User: The target is a stress-response A/B barrel domain-containing protein.

Target sequence: MIRHIVLFTAREKQHRQTILEGLSLLKNIPDCLHLEIGVNTRHDPVSEITPDFVVYGEFESDEQLAAFKLHDLYQRSIDIVRPLRDKRIAADFDSPTDPTDIALEEH

Starting nanobody, numbered sequentially along the chain: EVKLVESGGGLVQPGGSLRLSCAASGFTFSKAFLAWYRQTPGKQRDLVADILPSGYTTYGDSVKGRFTISRDNTKNTVYLQMNSLKPEDTAVYYCTAVWPNPGNSNRWGQSWGQGTQVTVSS

The predicted pose of the binder on its target:
Amino acid sequence: MIRHIVLFTAREKQHRQTILEGLSLLKNIPDCLHLEIGVNTRHDPVSEITPDFVVYGEFESDEQLAAFKLHDLYQRSIDIVRPLRDKRIAADFDSPTDPTDIALEEH
Amino acid sequence: EVKLVESGGGLVQPGGSLRLSCAASGFTFSKAFLAWYRQTPGKQRDLVADILPSGYTTYGDSVKGRFTISRDNTKNTVYLQMNSLKPEDTAVYYCTAVWPNPGNSNRWGQSWGQGTQVTVSS
């Protein structure tokens, strides 16, 4: 199973509602096991970046994740969000997996 | 029953204008995401214009500055004003809607209209 996590910051505070609307389109894409849009309501005082939103997805395979990203609603979501967001930080990882079994590249 | 009915297509000369309408029923229109797509034979549908419940709009690059999407929540209708039409705008134009379901569903509703033909030719 692939865990897909994407964090977003708004370029300006007035864009936050529109970004949330754009991200909400993702909830009707069938090519996933689970999809959730989180609104960050907490502040970590040691964090240099406080994201406004989290996209959390679960996918059975790389093929399913690719199909998700090719969906019309995904494209509509990007077209709305990309001009209004500042930062996008994403991570994908396999789960369950023991992280000590994964060789990390040096440097 | 959800219905989306496009109208306003037709034959027009290059440089002309058309206004498409899409009358909607069967869902809470004011909460809906509305869009226009177009399709030529043998190709996938292309996003033309998008309008959010908030009224925020986005456009495909090939139509920016020429086309305007708008919505009238009192008439449950979305419009596409098409100006400065070109032969490459010839397509079937589809209205589509995505709306939240009452009761906090993880699945929203989605529907497509039947399409209206736009032909730009001298």

Expert: All structures and binding changes here are computed predictions, not laboratory measurements.

User: What happens to binding if we go with Phe33→Leu + Trp108→Ala in the nanobody?

Expert: Predicted binding gets much weaker. Phe33 in CDR1 originally rests against the target's Glu21 and Leu25, and Trp108 in CDR3 against its Ser24 and Asn28. With both rings gone, the variant cannot be placed reliably. Lost packing is a plausible cause, though neither change is isolated. The starting sequence remains the working design.

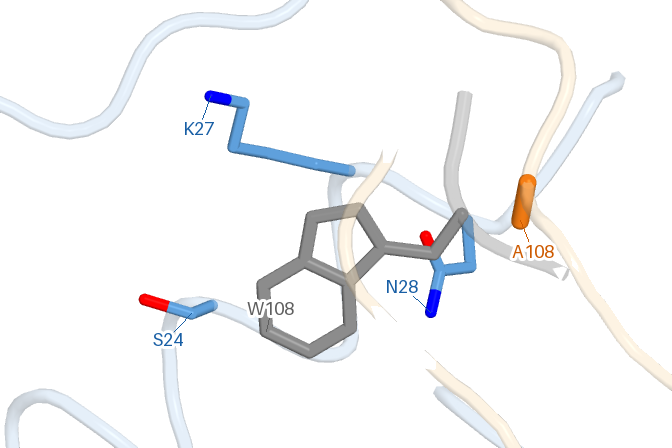
Trp108→Ala, with the old side chain gray, the new one orange, and target residues Ser24, Lys27 and Asn28 blue. These views use one predicted model apiece and draw its polar contacts as dashes; the text follows the consensus of the predictions, so the two can differ.

User: Is Tyr56→Thr + Thr58→Ser tolerated without loss of affinity?

Expert: No, predicted affinity falls sharply. In CDR2, Tyr56 lies against the target's Thr18 and Leu84, while Thr58 meets its Ile80. The smaller replacements probably cover less of this helical surface, but their positions are too uncertain to tell.

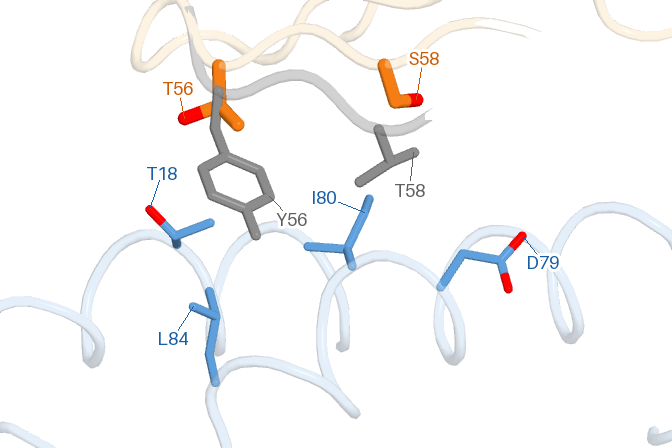
Tyr56→Thr + Thr58→Ser beside target residues Thr18, Asp79, Ile80 and Leu84.

User: Is binding impaired by Ala35→Lys + Asn106→Tyr?

Expert: Yes, it is predicted to be severely impaired. Ala35 in CDR1 only grazes the target's Arg76, as Asn106 in CDR3 does its Lys27. No dependable arrangement emerges for the variant. Lysine could crowd and repel the positive arginine, although the tyrosine may also contribute.

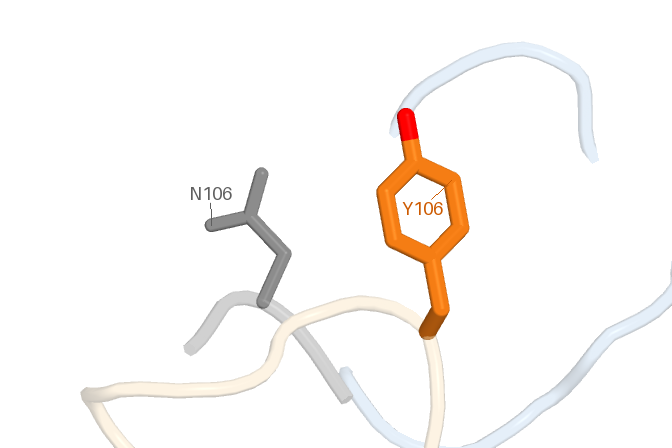
Asn106→Tyr, overlaid on the working design's pose, with no target residue close enough to draw.

User: Would you expect Thr58→Tyr + Asn101→Ser to destabilise the complex?

Expert: No, predicted stability stays about the same. Position 58 trades contact with the target's Ile80 for its neighbour Asp79, perhaps an even exchange. Position 101 in CDR3 makes no lasting target contact either way. Neither change is kept.

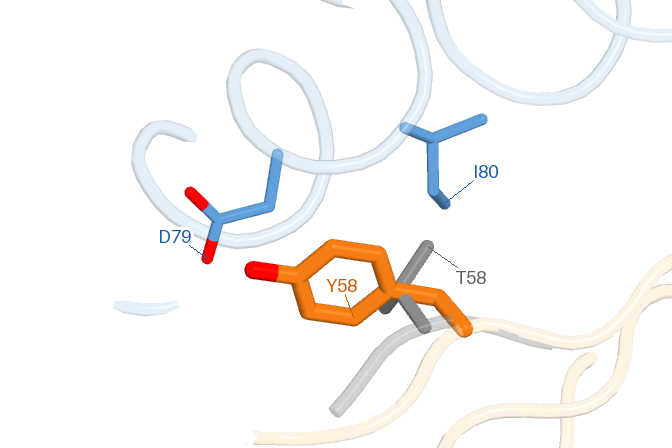
Thr58→Tyr near target residues Asp79 and Ile80.

User: What happens to binding with Pro53→His + Trp108→Leu?

Expert: It becomes far weaker in the prediction. Pro53 in CDR2 lightly brushes the target's Glu21, and Trp108 covers its Ser24 and Asn28. The variant's binding position is unclear. Losing proline's rigidity or reshaping the CDR3 contact could each be responsible.

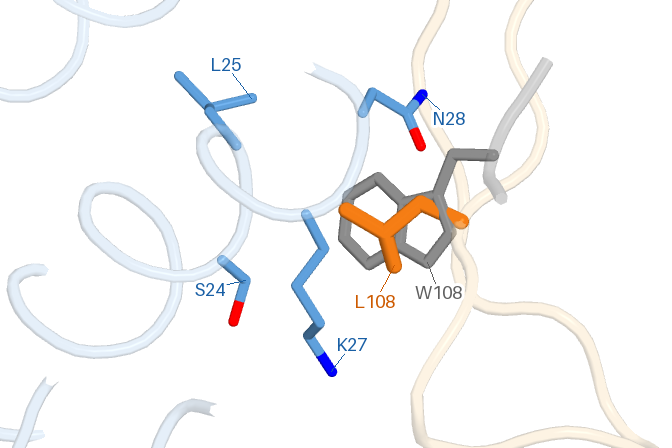
Trp108→Leu with target residues Ser24, Leu25, Lys27 and Asn28.

User: Can the nanobody take Phe33→Tyr + Arg107→Glu without losing affinity?

Expert: Yes, and predicted affinity even improves, so this becomes the working design. Tyr33 keeps an aromatic ring against the target's Leu25 but gives up its Glu21. In CDR3, Arg107 skims the target's Lys27 and Asn28, whereas Glu107 has no steady partner. The binder's Val98 also gains contact with that Asn28. Removing a positive charge near the lysine may help, but the credit belongs to the pair.

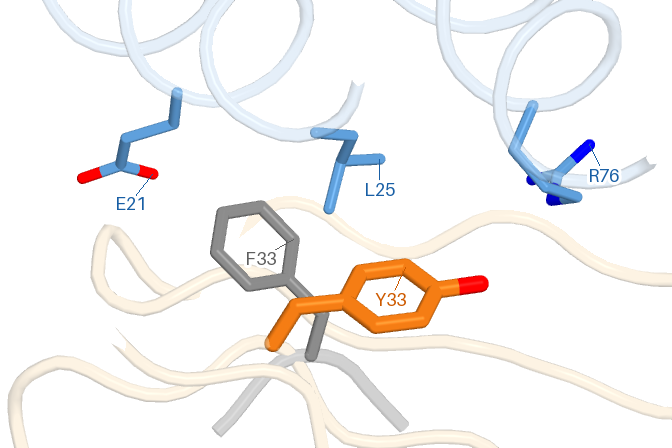
Phe33→Tyr beside target residues Glu21, Leu25 and Arg76.

User: Does Tyr33→Ile impair binding?

Expert: Yes, modelled binding is weaker, and Tyr33 stays. Isoleucine still reaches the target's Leu25, and hydrogen bonds appear from the binder's Tyr37 to target Asp72 and Arg76, and from its Ser54 to target Thr18. However, the binder's Val98 and Gln110 both lose hold of target Asn28. A flat ring may seat the nanobody better than a branched chain does.

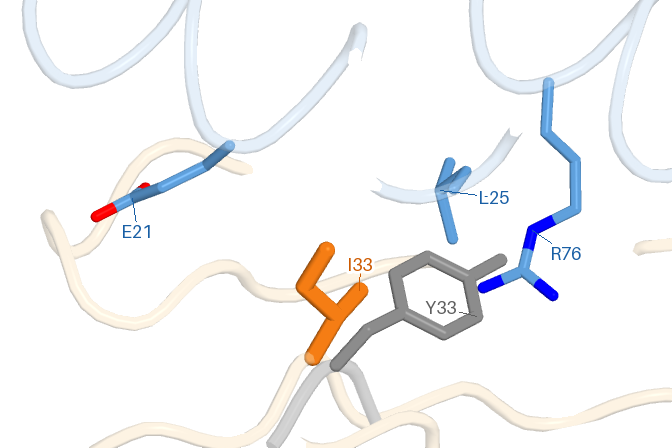
Tyr33→Ile with target residues Glu21, Leu25 and Arg76.

User: Would you expect Asn106→Trp to destabilise the complex?

Expert: Yes, the complex is predicted to be less stable. Asn106 has glancing contacts with the target's Lys27, Leu35 and Glu36, while tryptophan settles against Glu36 on a target strand. That closer contact does not explain the loss.

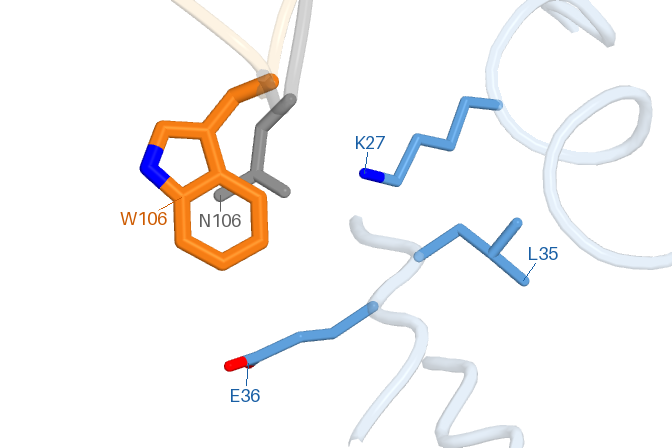
Asn106→Trp near target residues Lys27, Leu35 and Glu36.

User: What happens if we go with Glu107→Arg + Trp108→Ala?

Expert: Nothing really; predicted binding is roughly unchanged, and the working design stays. Trp108 leans on the target's Ser24 and Lys27. Ala108 instead nestles against its Lys27 and Asn28, with a backbone-to-backbone hydrogen bond to Lys27 that may offset the missing ring. Arg107 only brushes that lysine, and the binder's Val98 loses target Asn28.

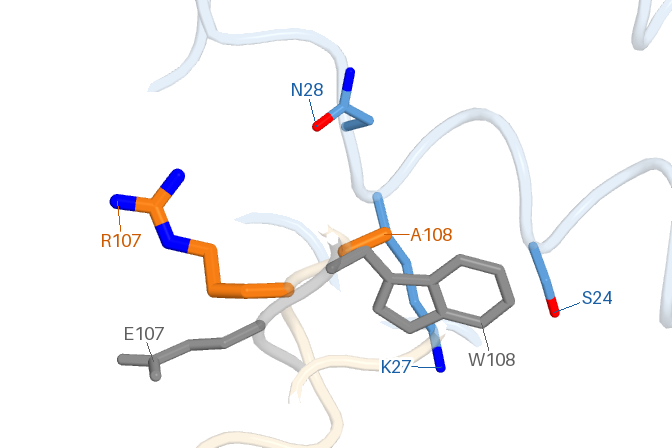
Glu107→Arg + Trp108→Ala beside target residues Ser24, Lys27 and Asn28.

User: Is Leu52→Asn + Gln110→Asn tolerated without loss of affinity?

Expert: No, a large loss is predicted. Leu52 in CDR2 sits against the target's Glu21 and Ile80, and Gln110 in CDR3 hydrogen-bonds to its Asn28. The new contacts cannot be assigned with confidence. A polar amide may suit the isoleucine poorly, and the shorter Asn110 may not reach its partner.

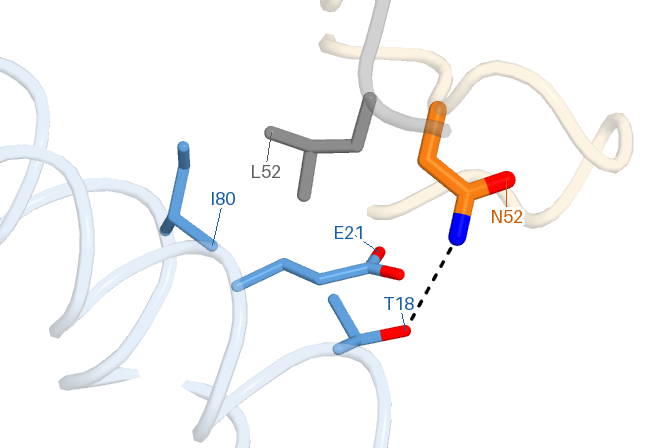
Leu52→Asn with target residues Thr18, Glu21 and Ile80.

User: Is binding impaired by Asp50→Asn?

Expert: Yes, predicted binding is greatly impaired. Asp50 in CDR2 forms a salt bridge with the target's Arg76, which asparagine reduces to a hydrogen bond. The binder's Tyr33 gains contacts with target Glu21, but its Pro53, Tyr56 and Gln110 lose target Glu21, Ile80 and Asn28, respectively. Since the two side chains are nearly the same size, the negative charge is probably what matters.

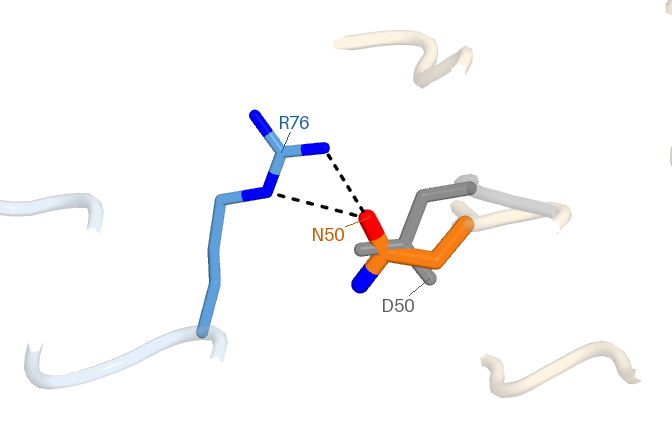
Asp50→Asn beside the target's Arg76.

User: Would Tyr56→Thr on its own destabilise the complex?

Expert: Yes, strong destabilisation is expected. Tyr56 spans the target's Thr18, Ile80 and Leu84. Threonine touches and hydrogen-bonds to Thr18 but reaches neither hydrophobic residue. The new bond apparently cannot replace the ring's broad nonpolar coverage.

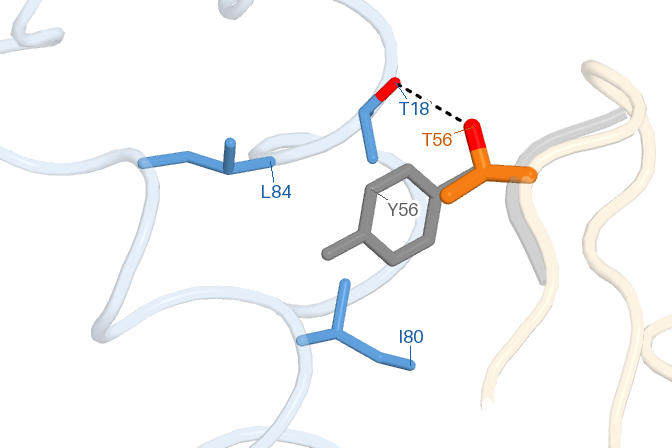
Tyr56→Thr with target residues Thr18, Ile80 and Leu84.

User: What does Pro53→Leu do to binding?

Expert: Computed binding gets much weaker. In the working design Pro53 rests against the target's Glu21, and leucine does too, so the contacts offer no explanation. Proline restricts the backbone and may hold CDR2 in a shape that fits the target.

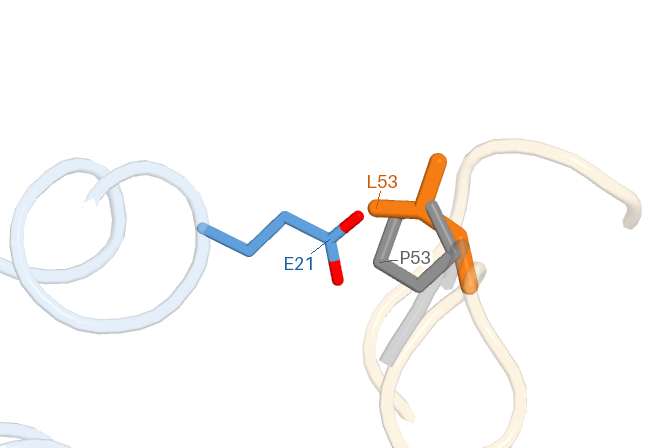
Pro53→Leu beside the target's Glu21.

User: Is Trp108→Ala + Gly109→Leu tolerated without loss of affinity?

Expert: Yes, predicted affinity rises, and both changes join the working design. Ala108 again gives up the target's Ser24, fits against its Lys27 and Asn28, and hydrogen-bonds backbone to backbone with Lys27. Leu109, like the glycine, only grazes Asn28. The same alanine brings no gain alongside Glu107→Arg, so leucine's more restricted backbone or the retained Glu107 may matter.

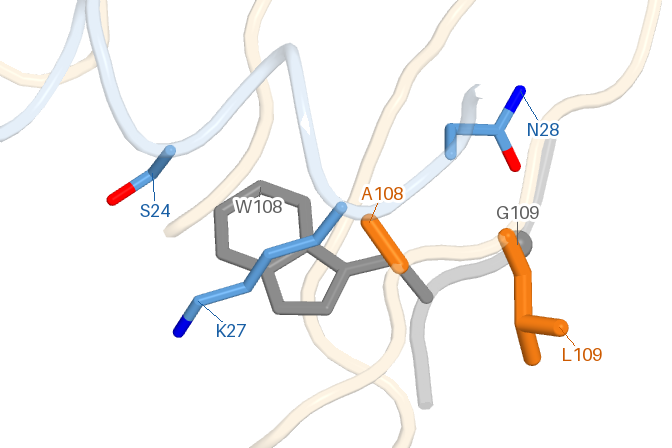
Trp108→Ala + Gly109→Leu near target residues Ser24, Lys27 and Asn28.

User: Does Ala108→Asp impair binding?

Expert: Yes, heavily, according to the prediction. Ala108 lies close against the target's Lys27 and Asn28, and the aspartate variant finds no convincing fit. Despite the nearby positive lysine, a carboxylate may be costly to strip of water so near the target's backbone.

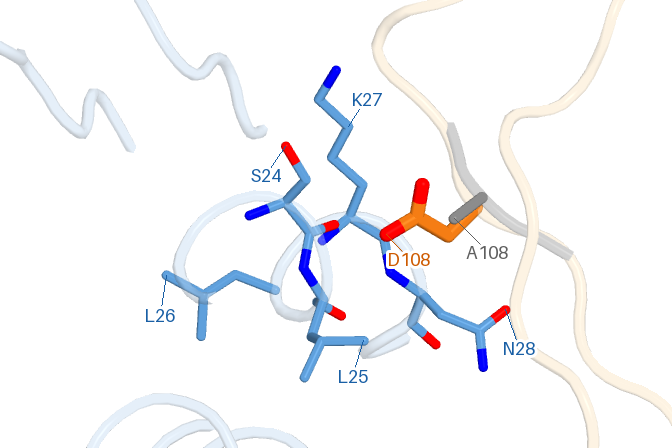
Ala108→Asp, overlaid on the working design's pose, with target residues Ser24 through Asn28.

User: Would you expect Tyr33→Leu to destabilise the complex?

Expert: Yes, modelled stability drops steeply. Tyr33 now both contacts the target's Leu25 and hydrogen-bonds to its Arg76. Leucine has neither ring nor hydroxyl, which may account for the loss, though where this variant sits is uncertain.

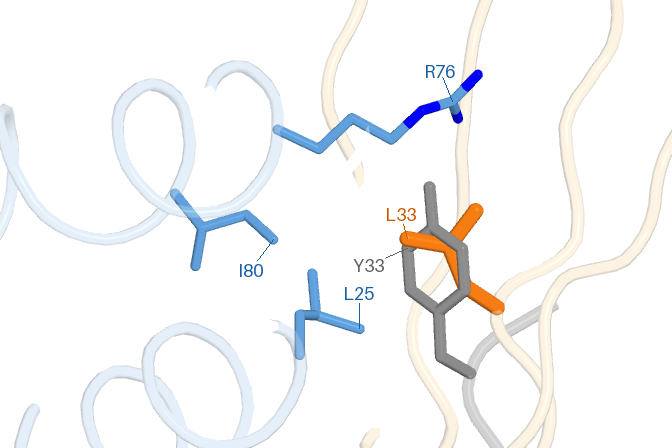
Tyr33→Leu beside target residues Leu25, Arg76 and Ile80.

User: What happens to binding with Tyr33→Trp + Leu52→Ser?

Expert: It is predicted to get far weaker, and no trustworthy arrangement emerges. Tryptophan may be too bulky for the site by the target's Leu25 and Arg76, while serine removes the nonpolar bulk against its Glu21 and Ile80. Either change, or both, could be the cause.

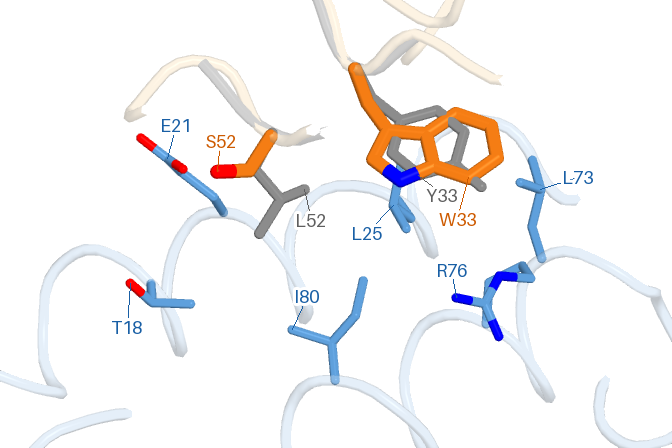
Tyr33→Trp + Leu52→Ser, overlaid on the working design's pose, with target residues including Glu21, Leu25, Arg76 and Ile80.

User: Is Ser54→Thr tolerated without loss of affinity?

Expert: Yes, predicted affinity improves, and the change is kept. Ser54 in CDR2 hydrogen-bonds to the target's Glu21 through both side chain and backbone. Threonine preserves those bonds, adds one to target Thr18, and presses against target Gln17 and Glu21. Its extra methyl group probably fills space and helps orient the hydroxyl.

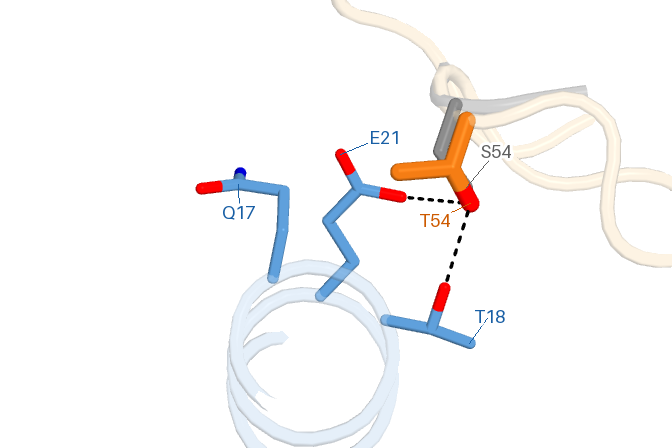
Ser54→Thr with target residues Gln17, Thr18 and Glu21.

User: Which design comes out best overall?

Expert: The one carrying Phe33→Tyr + Ser54→Thr + Arg107→Glu + Trp108→Ala + Gly109→Leu. Its predicted binding is far better than the start's, and its interface is confidently modelled.

Final sequence: EVKLVESGGGLVQPGGSLRLSCAASGFTFSKAYLAWYRQTPGKQRDLVADILPTGYTTYGDSVKGRFTISRDNTKNTVYLQMNSLKPEDTAVYYCTAVWPNPGNSNEALQSWGQGTQVTVSS

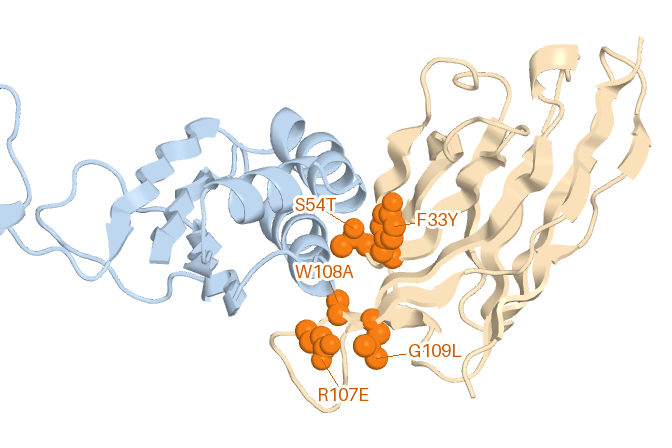
The whole final complex, with the target pale blue, the binder pale orange, and side chains that differ from the start as orange spheres.

User: What does this target want from a binder?

Expert: The predictions favor close packing on its helices around a charge pair, binder Asp50 with target Arg76. In CDR2 they favor nonpolar Leu52 against target Ile80, rigid Pro53, Thr54 hydrogen-bonding to target Thr18 and Glu21, and an aromatic ring at 56 reaching target Ile80 and Leu84. In CDR1, Tyr33 serves both target Leu25 and Arg76, while framework Tyr37 and Leu47 meet target Asp72 and Arg76. In CDR3, Val98 covers target Leu25 and Leu73, and small Ala108, flanked by Glu107 and Leu109, brings the backbone up to target Lys27 and Asn28.

The predictions disfavor neutralising Asp50, putting leucine at 53, shrinking Tyr56 to threonine, using leucine or isoleucine at 33, and placing tryptophan at 106 or aspartate at 108.